# Mutating an antibody Fv against the Drosophila insulin-like receptor

The starting design was an antibody Fv that sat across the strands and loops of a fibronectin type-III domain from the Drosophila melanogaster insulin-like receptor. Every structure and binding verdict here came from computation, not experiment.

Target: LKVDLEHANNTESPVRVRWTPPVDPNGEIVTYEVAYKLQKPDQVEEKKCIPAADFNQTAGYLIKLNEGLYSFRVRANSIAGYGDFTEVEHIKVEPP

Starting design: VH: QVQLVQSGAEVKKPGASVKVSCKAFGYTDDYYNIHWVRQAPGQGLEWVGWIDFFTGLTRYAQKFQGRVTMTRDTSISTAYMELSRLRSDDTAVYYCARIEQGSGGSLKIYWGQGTMVTVSS VL: DIQMTQSPSSVSASVGDRVTIACQASQSINKYLNWYQQRPGKAPQLLIYKASNLASGVPSRFSGSGSGTDFTLTINSLQPEDFATYYCQQLYNVPLTFGGGTKLEIK

Predicted complex (target, then binder):
């Protein structure tokens, strides 16, 4: 499972997250978890869960974020359990 | 260690419903699956269904579709299985099993003690 | 539904023996197979996941092999505590069907 980040042409959802499904998923993939964190002290990681049926690999997932530097990682949950997160990727969201 | 404690044995009449609870003790996060598996007396194991404890998403075996509902309450770390329109062949021990990824990527499964559900007139 | 066929349905063996239990799927399940041990009156316990990976705390005398449709659980140097019923379960497609079980009796 690899994650790609890009700036989206959307002022309310400035980041598009794309990923490829995992190679060895331990069974049917049911959901994906997108975890992200603003890179400032004392910030907590936020999590969004996307049903696999709603996932469009080409369109990706648009996410609403304020300005700042964010780290992202993604994992899948299969019928047999949650898999490993991707390597962390970063993206800076500029002020409007 | 995580421990799963299920609700007590139930005796029901045909046509009734039963709701079995499965409460987790020992702190972990909510990122795991709960499977429900039953075993009729003297028989093998039968998979009933599954719930993603974090999202609440469920999958059921087709033979139970329409009669089973699996839910959870994350605030009290408890999963539930409700089976309606009971009949005598639903008599079984019902187990919950919590599946999570352990350290080093290993799979861990914690089982409840089982709940005997007896359906008789 | 994927049918899981275990053989033998029962086996008697002596302490120290090597025992092999087979599990066959009605279609390919890749390596998505678990093995469980169930002692009388107790919940099942995971032995092997993904066909060949030993679960935490399981003695090394247990091993699993196979992929596709044919799978094997092997117990080397059988111990008295290994008296139990053993089940395979496929995790490839819902419903996640179990094999019929193999009862292992120690002479």
């Amino acid at each position: 499972l690899k994650v790609d980040l890009e700036h989206a042409n959307n002022t309310e959802s400035p980041v598009r997250v794309r990923w490829t499904p995992p190679v060895d998923p331990n069974g049917e993939i049911v959901t994906y978890e997108v975890a992200y964190k603003l890179q400032k002290p004392d910030q907590v990681e936020e999590k969004k869960c996307i049903p696999a049926a709603d996932f469009n690999q080409t369109a990706g997932y648009l996410i609403k974020l304020n300005e700042g530097l964010y780290s992202f990682r993604v994992r899948a949950n299969s019928i047999a359990g949650y898999g490993d997160f991707t390597e962390v990727e970063h993206i800076k969201v500029e002020p409007p | 260690q995580v421990q799963l404690v299920q609700s007590g044995a139930e005796v029901k009449k045909p046509g009734a419903s039963v709701k079995v609870s499965c409460k987790a003790f020992g702190y972990t996060d909510d990122y795991y699956n709960i499977h429900w598996v039953r075993q009729a007396p003297g028989q093998g194991l039968e998979w009933v269904g599954w719930i993603d404890f974090f999202t609440g998403l469920t999958r059921y075996a087709q033979k139970f579709q329409g009669r089973v509902t699996m839910t959870r309450d994350t605030s009290i770390s408890t999963a539930y299985m409700e089976l309606s329109r009971l009949r005598s062949d639903d008599t079984a021990v019902y187990y919950c099993a919590r599946i999570e990824q352990g350290s080093g990527g290993s799979l861990k499964i914690y089982w409840g003690q089982g709940t005997m559900v007896t359906v008789s007139s | 539904d994927i049918q899981m066929t275990q053989s033998p349905s029962s086996v008697s063996a002596s302490v120290g023996d090597r025992v092999t239990i087979a599990c066959q799927a009605s279609q390919s399940i890749n390596k998505y197979l678990n093995w469980y041990q169930q002692r009388p009156g107790k919940a099942p316990q995971l032995l092997i996941y993904k066909a060949s990976n030993l679960a935490s705390g399981v003695p090394s005398r247990f091993s699993g092999s196979g992929s596709g449709t044919d799978f094997t659980l092997t117990i080397n140097s059988l111990q008295p505590e290994d008296f139990a019923t053993y089940y395979c379960q496929q995790l490839y497609n819902v419903p996640l069907t179990f094999g019929g079980g193999t009862k292992l009796e120690i002479k």

Numbering runs sequentially along each chain, not by an antibody scheme. Heavy N33, H35 and W50 and light L96 gathered around the target's loop residue I79, while heavy D52 hydrogen-bonded to target N77 and Y82. Heavy R59 formed a salt bridge with target E28, as did light K31 and K50 with target D24. Each candidate was made from, and compared with, the best design so far, called the reference.

## Heavy Y31D

Heavy Y31, in CDR-H1, lay against target K47, R75 and Y82 and hydrogen-bonded to K47. When Y31D was introduced, the predicted verdict for binding was improvement, making this the reference. The aspartate formed salt bridges with both basic residues, which probably outweighed its closeness to the target's acidic E33.

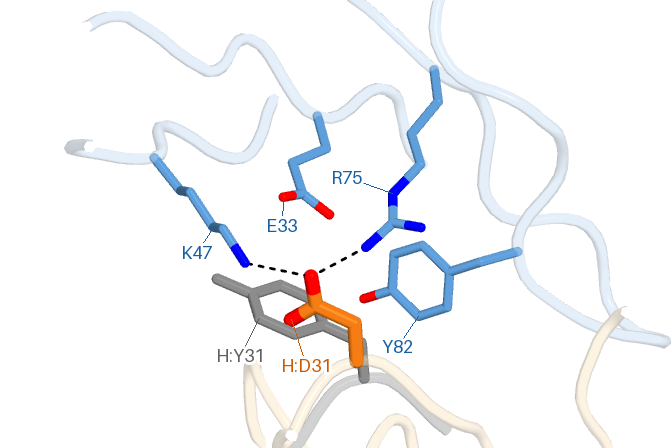
Heavy Y31D (old side chain gray, new orange) with target E33, K47, R75 and Y82 (blue). Each close-up shows one of several predicted models, with close polar atoms joined by dashes; the text goes by what most predictions agree on, which may be fewer bonds.

## Heavy Q101R

Heavy Q101, in CDR-H3, rested on target G83. With Q101R, predicted affinity stayed about level, and the reference stood. Arginine added contact with target Y82 but found no salt bridge, and losses at target D24, N26 and A80 may have offset the gain.

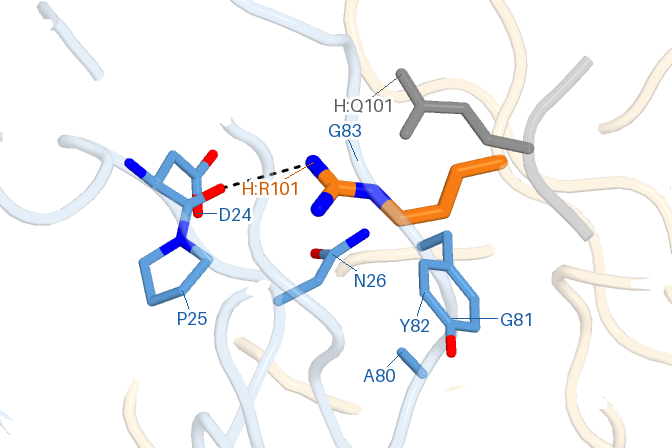
Heavy Q101R with target N26, A80, Y82 and G83.

## Heavy D31G/R59N/Q101V

Heavy D31 paired with target K47 and R75, heavy R59 in CDR-H2 with target E28, and heavy Q101 touched target G83. The candidate bearing these mutations was predicted to stick far worse than the reference. It could not be placed reliably on the target, so blaming the removal of salt bridges remains a guess.

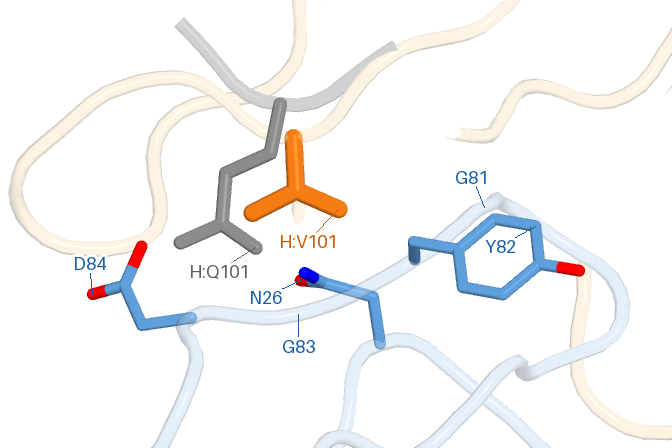
Heavy Q101V with target N26 and G81 through D84.

## Light Y92Q/V94L

In CDR-L3, light Y92 grazed target E28 and light V94 leaned on target I79. In silico, affinity improved over the reference, and both mutations were kept. Both new residues hydrogen-bonded to target E28 through their backbones, suggesting a better-seated loop, and light L94 retained the I79 contact.

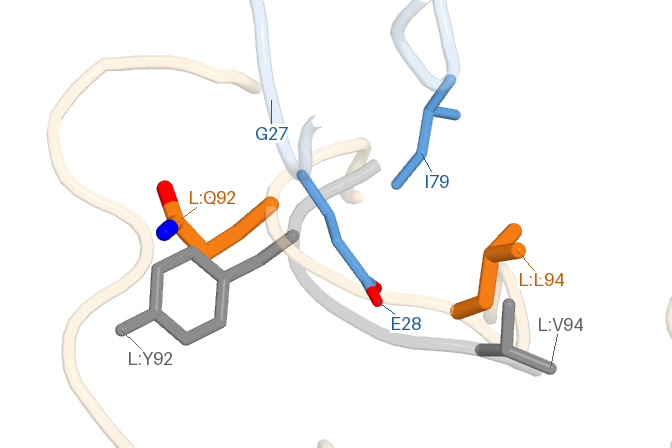
Light Y92Q/V94L with target G27, E28 and I79.

## Heavy L57I/Q101R and light Y32S/L94I

Heavy L57, in CDR-H2, skimmed target V30 and T31, while heavy Q101 now contacted target N26, S78, A80 and G81. Light Y32, in CDR-L1, met target D24, N26 and G27, and light L94 met target E28 and I79. When all four were mutated, the computed verdict was improvement, giving a new reference.

Heavy R101 formed a salt bridge with target D84, despite nearby target R75, which itself gained heavy D30 as a partner. Light S32 hydrogen-bonded to target N26 and the G27 backbone, light I94 stayed on target I79, and heavy I57 remained marginal. Since Q101R alone had been neutral, any benefit from it probably depended on its surroundings.

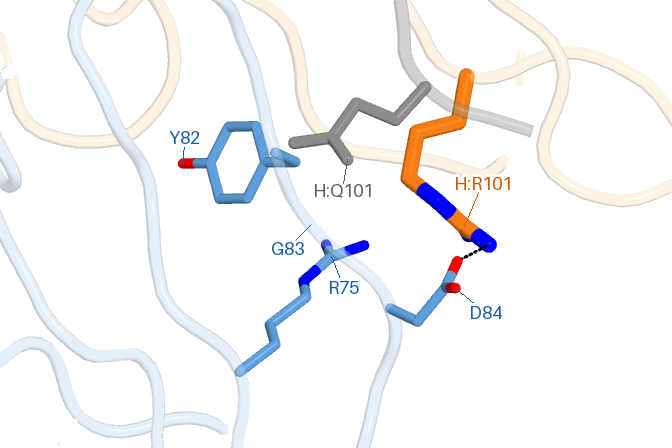
Heavy Q101R with target R75, Y82, G83 and D84, the old binder laid onto the new pose.

## Heavy D31R/W50Y/I57L

Heavy D31 bridged target K47 and R75, and heavy I57 made only glancing contacts. Heavy W50, in CDR-H2, covered target V30 and I79 and hydrogen-bonded to the I79 backbone. With these mutations, expected affinity decreased, and none was kept. Heavy R31 paired with target E33 but faced the like charge of K47. Heavy Y50 kept only the packing against target I79, while heavy L57 touched target V30. Either the charge reversal or the lost hydrogen bond could have contributed.

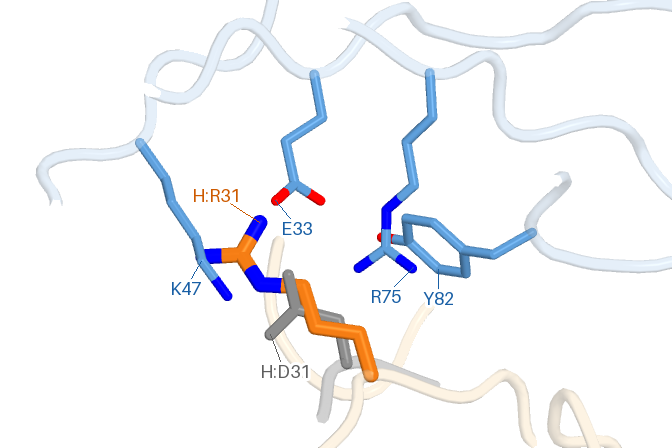
Heavy D31R with target E33, K47, R75 and Y82.

## Heavy W50D

This candidate changed only the tryptophan covering target V30 and I79. It was predicted to stick far worse than the reference. Aspartate hardly reached I79, and a short, charged side chain was probably a poor cover for this hydrophobic patch.

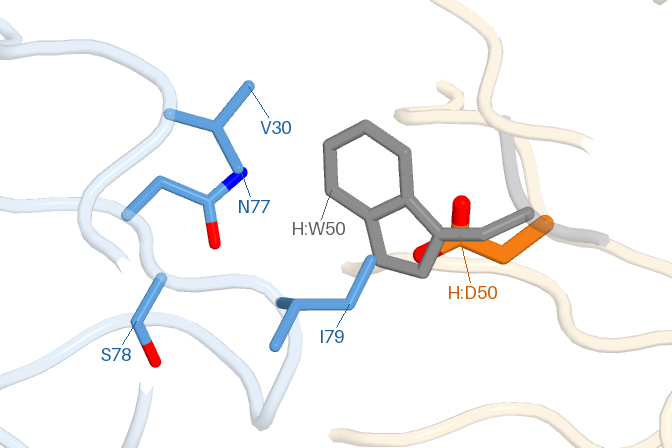
Heavy W50D with target V30, N77, S78 and I79.

## Heavy D30N/D31Y and light I94V

Heavy D30 and D31 both paired with target R75, D31 also with target K47, and light I94 touched target I79. In silico, affinity declined sharply relative to the reference. Heavy N30 had no lasting contact, and heavy Y31 merely lay against target K47 and Y82. Light V94 still reached target I79, so the lost salt bridges were the likelier cause.

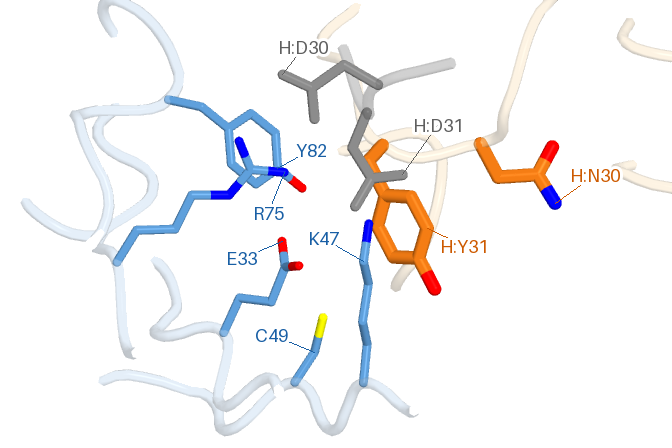
Heavy D30N/D31Y with target K47, R75 and Y82.

## Heavy D31Y/N33Q/R101Q

Heavy D31 and R101 held salt bridges, and heavy N33, in CDR-H1, hydrogen-bonded to target N77. When all three were mutated, the predicted verdict was severe impairment, and the reference stood. Heavy Q33 added hydrogen bonds to the target backbone at S78 and G81, and heavy Q101 made one to target D84. These apparently could not replace the salt bridges to target K47, R75 and D84.

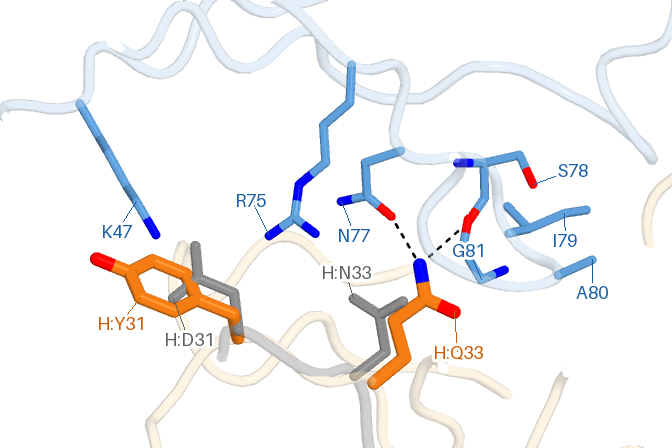
Heavy D31Y/N33Q with target K47, R75 and N77 through G81.

## Heavy D31Y/F54P/R101Q

The same two charged residues changed, now alongside heavy F54 in CDR-H2, which brushed target E33, K47 and Y82. With this combination, modelled affinity decreased, and the candidate was dropped. Heavy Y31 spread over target E33, K47, C49 and Y82, while heavy P54 scarcely touched Y82. Packing again seemed a poor substitute for charge pairing.

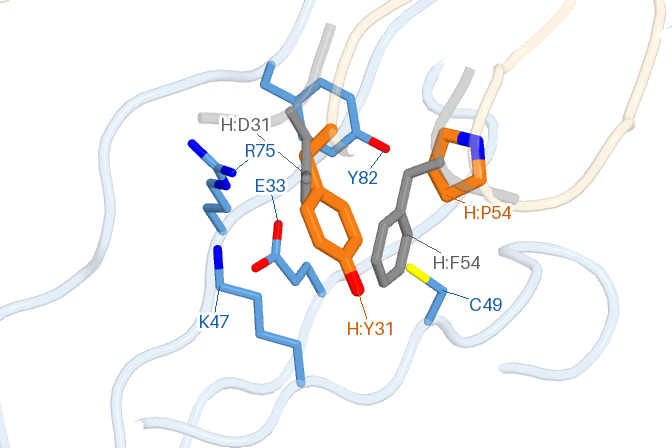
Heavy D31Y/F54P with target E33, K47, C49 and Y82.

## Heavy F54P/T55S/I99T

Heavy F54 made only light contacts, heavy T55 rested on target C49, and heavy I99, in CDR-H3, grazed target A80. The candidate bearing these mutations was predicted to stick better than the reference and replaced it. Heavy S55 kept the C49 contact, while heavy P54 and T99 touched little or nothing. Heavy framework residue W47 now reached target I79, and heavy I57 reached target P51. Smaller side chains may have let the Fv settle, but their own contacts did not explain the gain.

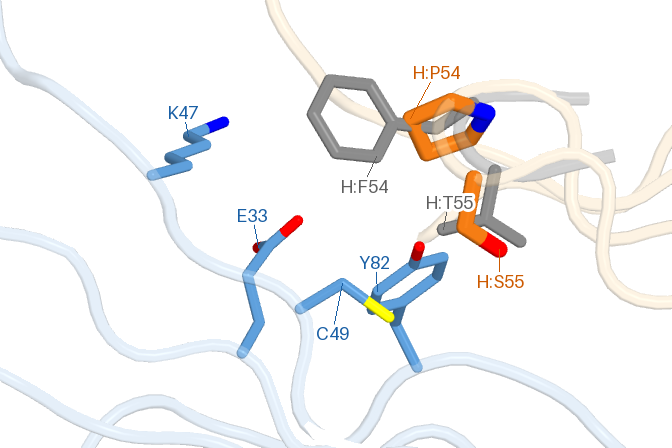
Heavy F54P/T55S with target E33, K47, C49 and Y82.

## Heavy D30Y/N33W

Heavy D30 paired with target R75, and heavy N33 hydrogen-bonded to target N77. In silico, this candidate's affinity fell far below the reference's. Heavy Y30 found no stable partner, while heavy W33 lay on target N77, G81 and Y82. Heavy W50 and D52 lost hydrogen bonds to target I79 and N77, so crowding may have compounded the missing salt bridge.

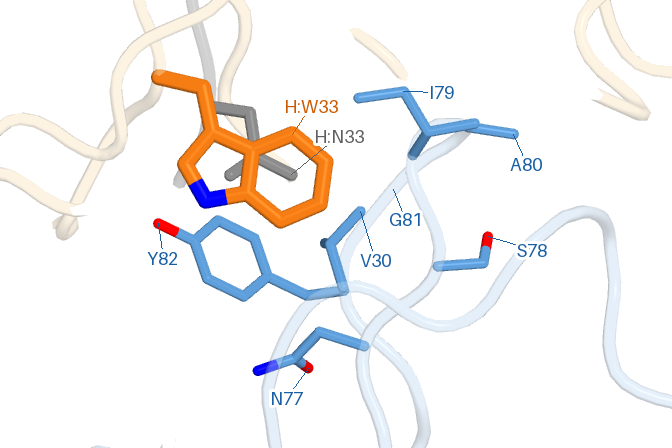
Heavy N33W with target V30 and N77 through Y82.

## Heavy D31L/Y32V and light Q92R/I94L

Heavy D31 bridged target K47 and R75, and heavy Y32 skimmed target Y82. Light Q92 shared a backbone hydrogen bond with target E28, and light I94 touched target I79. When these mutations were introduced, the computed verdict was severe impairment, and none was kept. Heavy L31 lay on target E33 and Y82 without salt bridges, and light R92 lost the backbone bond. Both losses plausibly mattered, whereas the other two positions kept their contacts.

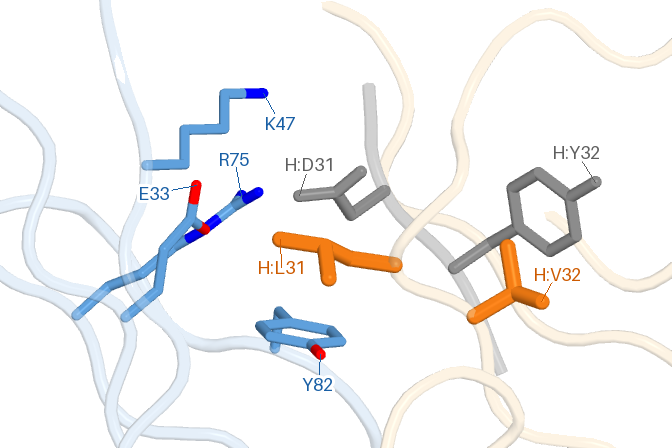
Heavy D31L/Y32V with target E33, K47, R75 and Y82.

## Heavy I57D

Heavy I57 rested against target P51. With I57D, expected affinity decreased, so isoleucine stayed. Aspartate left P51 and only brushed target V30 and T31, and heavy W47 lost target I79. A carboxylate was probably ill suited to this largely nonpolar spot.

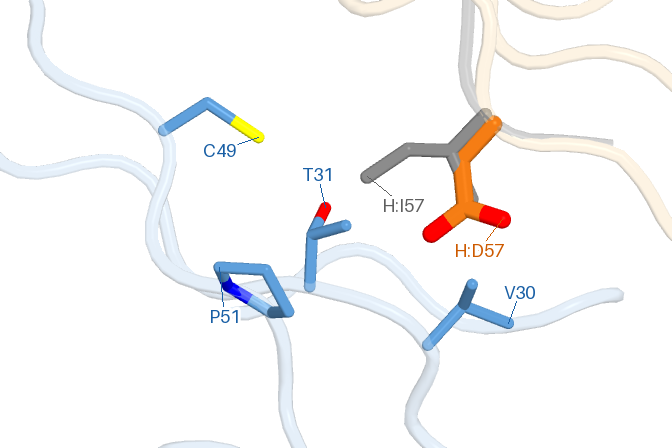
Heavy I57D with target V30, T31, C49 and P51.

## Heavy R101S and light S32N/Q92L

Heavy R101 paired with target D84, light S32 hydrogen-bonded to target N26, and light Q92 to the target E28 backbone. The candidate bearing these mutations was predicted to stick far worse than the reference. Light L92 preserved the backbone bond, but light N32 made only faint contacts. Heavy S101 reached the target Y82 backbone, yet the salt bridges from heavy positions 101 and 30 vanished, a likely part of the cost.

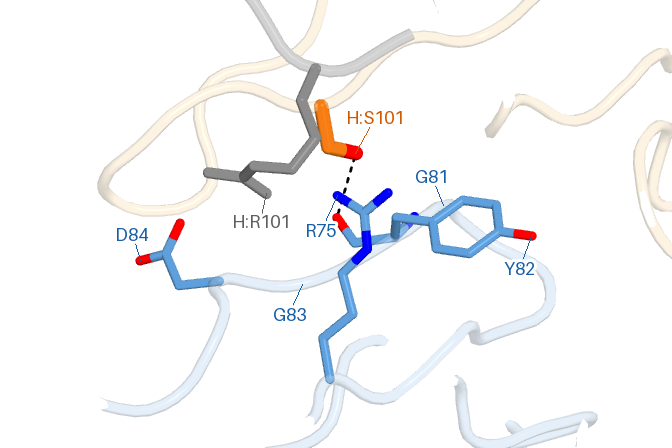
Heavy R101S with target R75, Y82, G83 and D84.

## Heavy D31W/D52R/I57L/R101K

Heavy D31 and R101 held their salt bridges, heavy D52 in CDR-H2 hydrogen-bonded to target N77 and Y82, and heavy I57 touched target P51. In silico, affinity declined steeply relative to the reference. Heavy K101 still paired with target D84, and heavy R52 found target E33. However, heavy W31 offered only packing, and heavy positions 33 and 52 lost their hydrogen bonds to target N77, which together probably outweighed the new pairing.

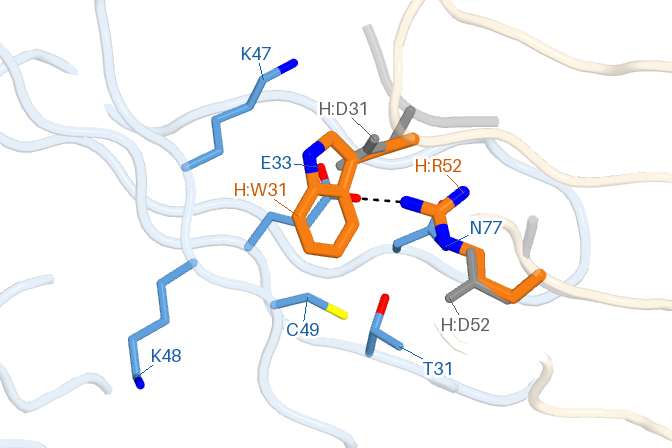
Heavy D31W/D52R with target E33, K47, C49 and N77, the old binder laid onto the new pose.

## Light S32H

Light S32 hydrogen-bonded to target N26. When S32H was introduced, the predicted verdict was severe impairment, so serine stayed. Histidine lay on target N26 and G27 and bonded to the P25 backbone, but heavy D30 lost its salt bridge and light Q92 its backbone bond. A shifted pose seemed a better explanation than size alone, since earlier references had accommodated tyrosine here.

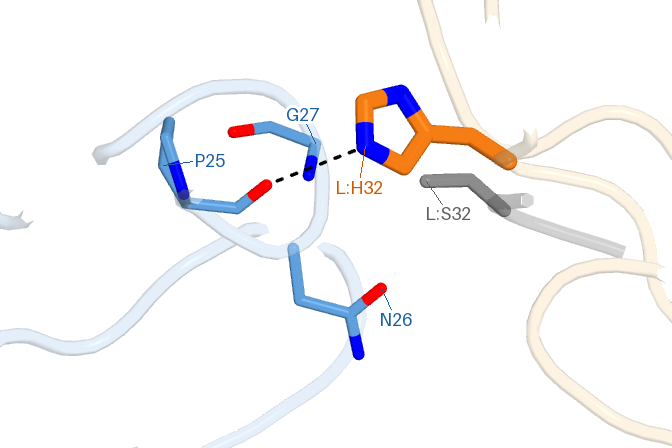
Light S32H with target P25, N26 and G27.

## The final design and what the target favors

The best design emerged from the heavy F54P/T55S/I99T candidate. It carried heavy Y31D/F54P/T55S/L57I/I99T/Q101R and light Y32S/Y92Q/V94I, and was predicted to bind far better than the start, with a confidently modelled interface.

Final design: VH: QVQLVQSGAEVKKPGASVKVSCKAFGYTDDDYNIHWVRQAPGQGLEWVGWIDFPSGITRYAQKFQGRVTMTRDTSISTAYMELSRLRSDDTAVYYCARTERGSGGSLKIYWGQGTMVTVSS VL: DIQMTQSPSSVSASVGDRVTIACQASQSINKSLNWYQQRPGKAPQLLIYKASNLASGVPSRFSGSGSGTDFTLTINSLQPEDFATYYCQQLQNIPLTFGGGTKLEIK

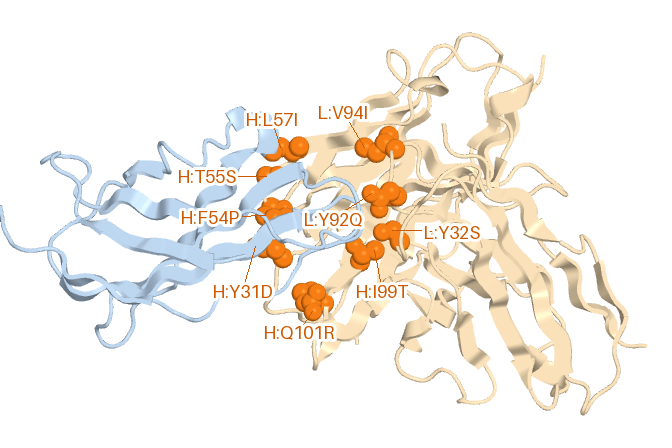
The final complex, target pale blue and binder pale orange, with side chains that differ from the start as orange spheres.

The predictions favor a hydrophobic center around target I79, covered by heavy W47 and W50 and light I94 and L96, with nonpolar heavy I57 on target P51. Around it they favor matched charges: heavy D30 and D31 facing the target's K47 and R75 patch, heavy R59 facing target E28, and heavy R101 facing target D84. Compact polar residues supply hydrogen bonds, from heavy N33 and D52 to target N77 and from light S32 to target N26, while light Q92 holds target E28 through its backbone.

Single mutations support heavy D31, W50 and I57 and light S32 most directly; the other preferences rest on combined mutations and modelled contacts. The predictions argue against removing the CDR-H1 acids, placing aspartate at heavy 50 or 57, or putting histidine at light 32, and more tentatively against enlarging heavy 33 or 52.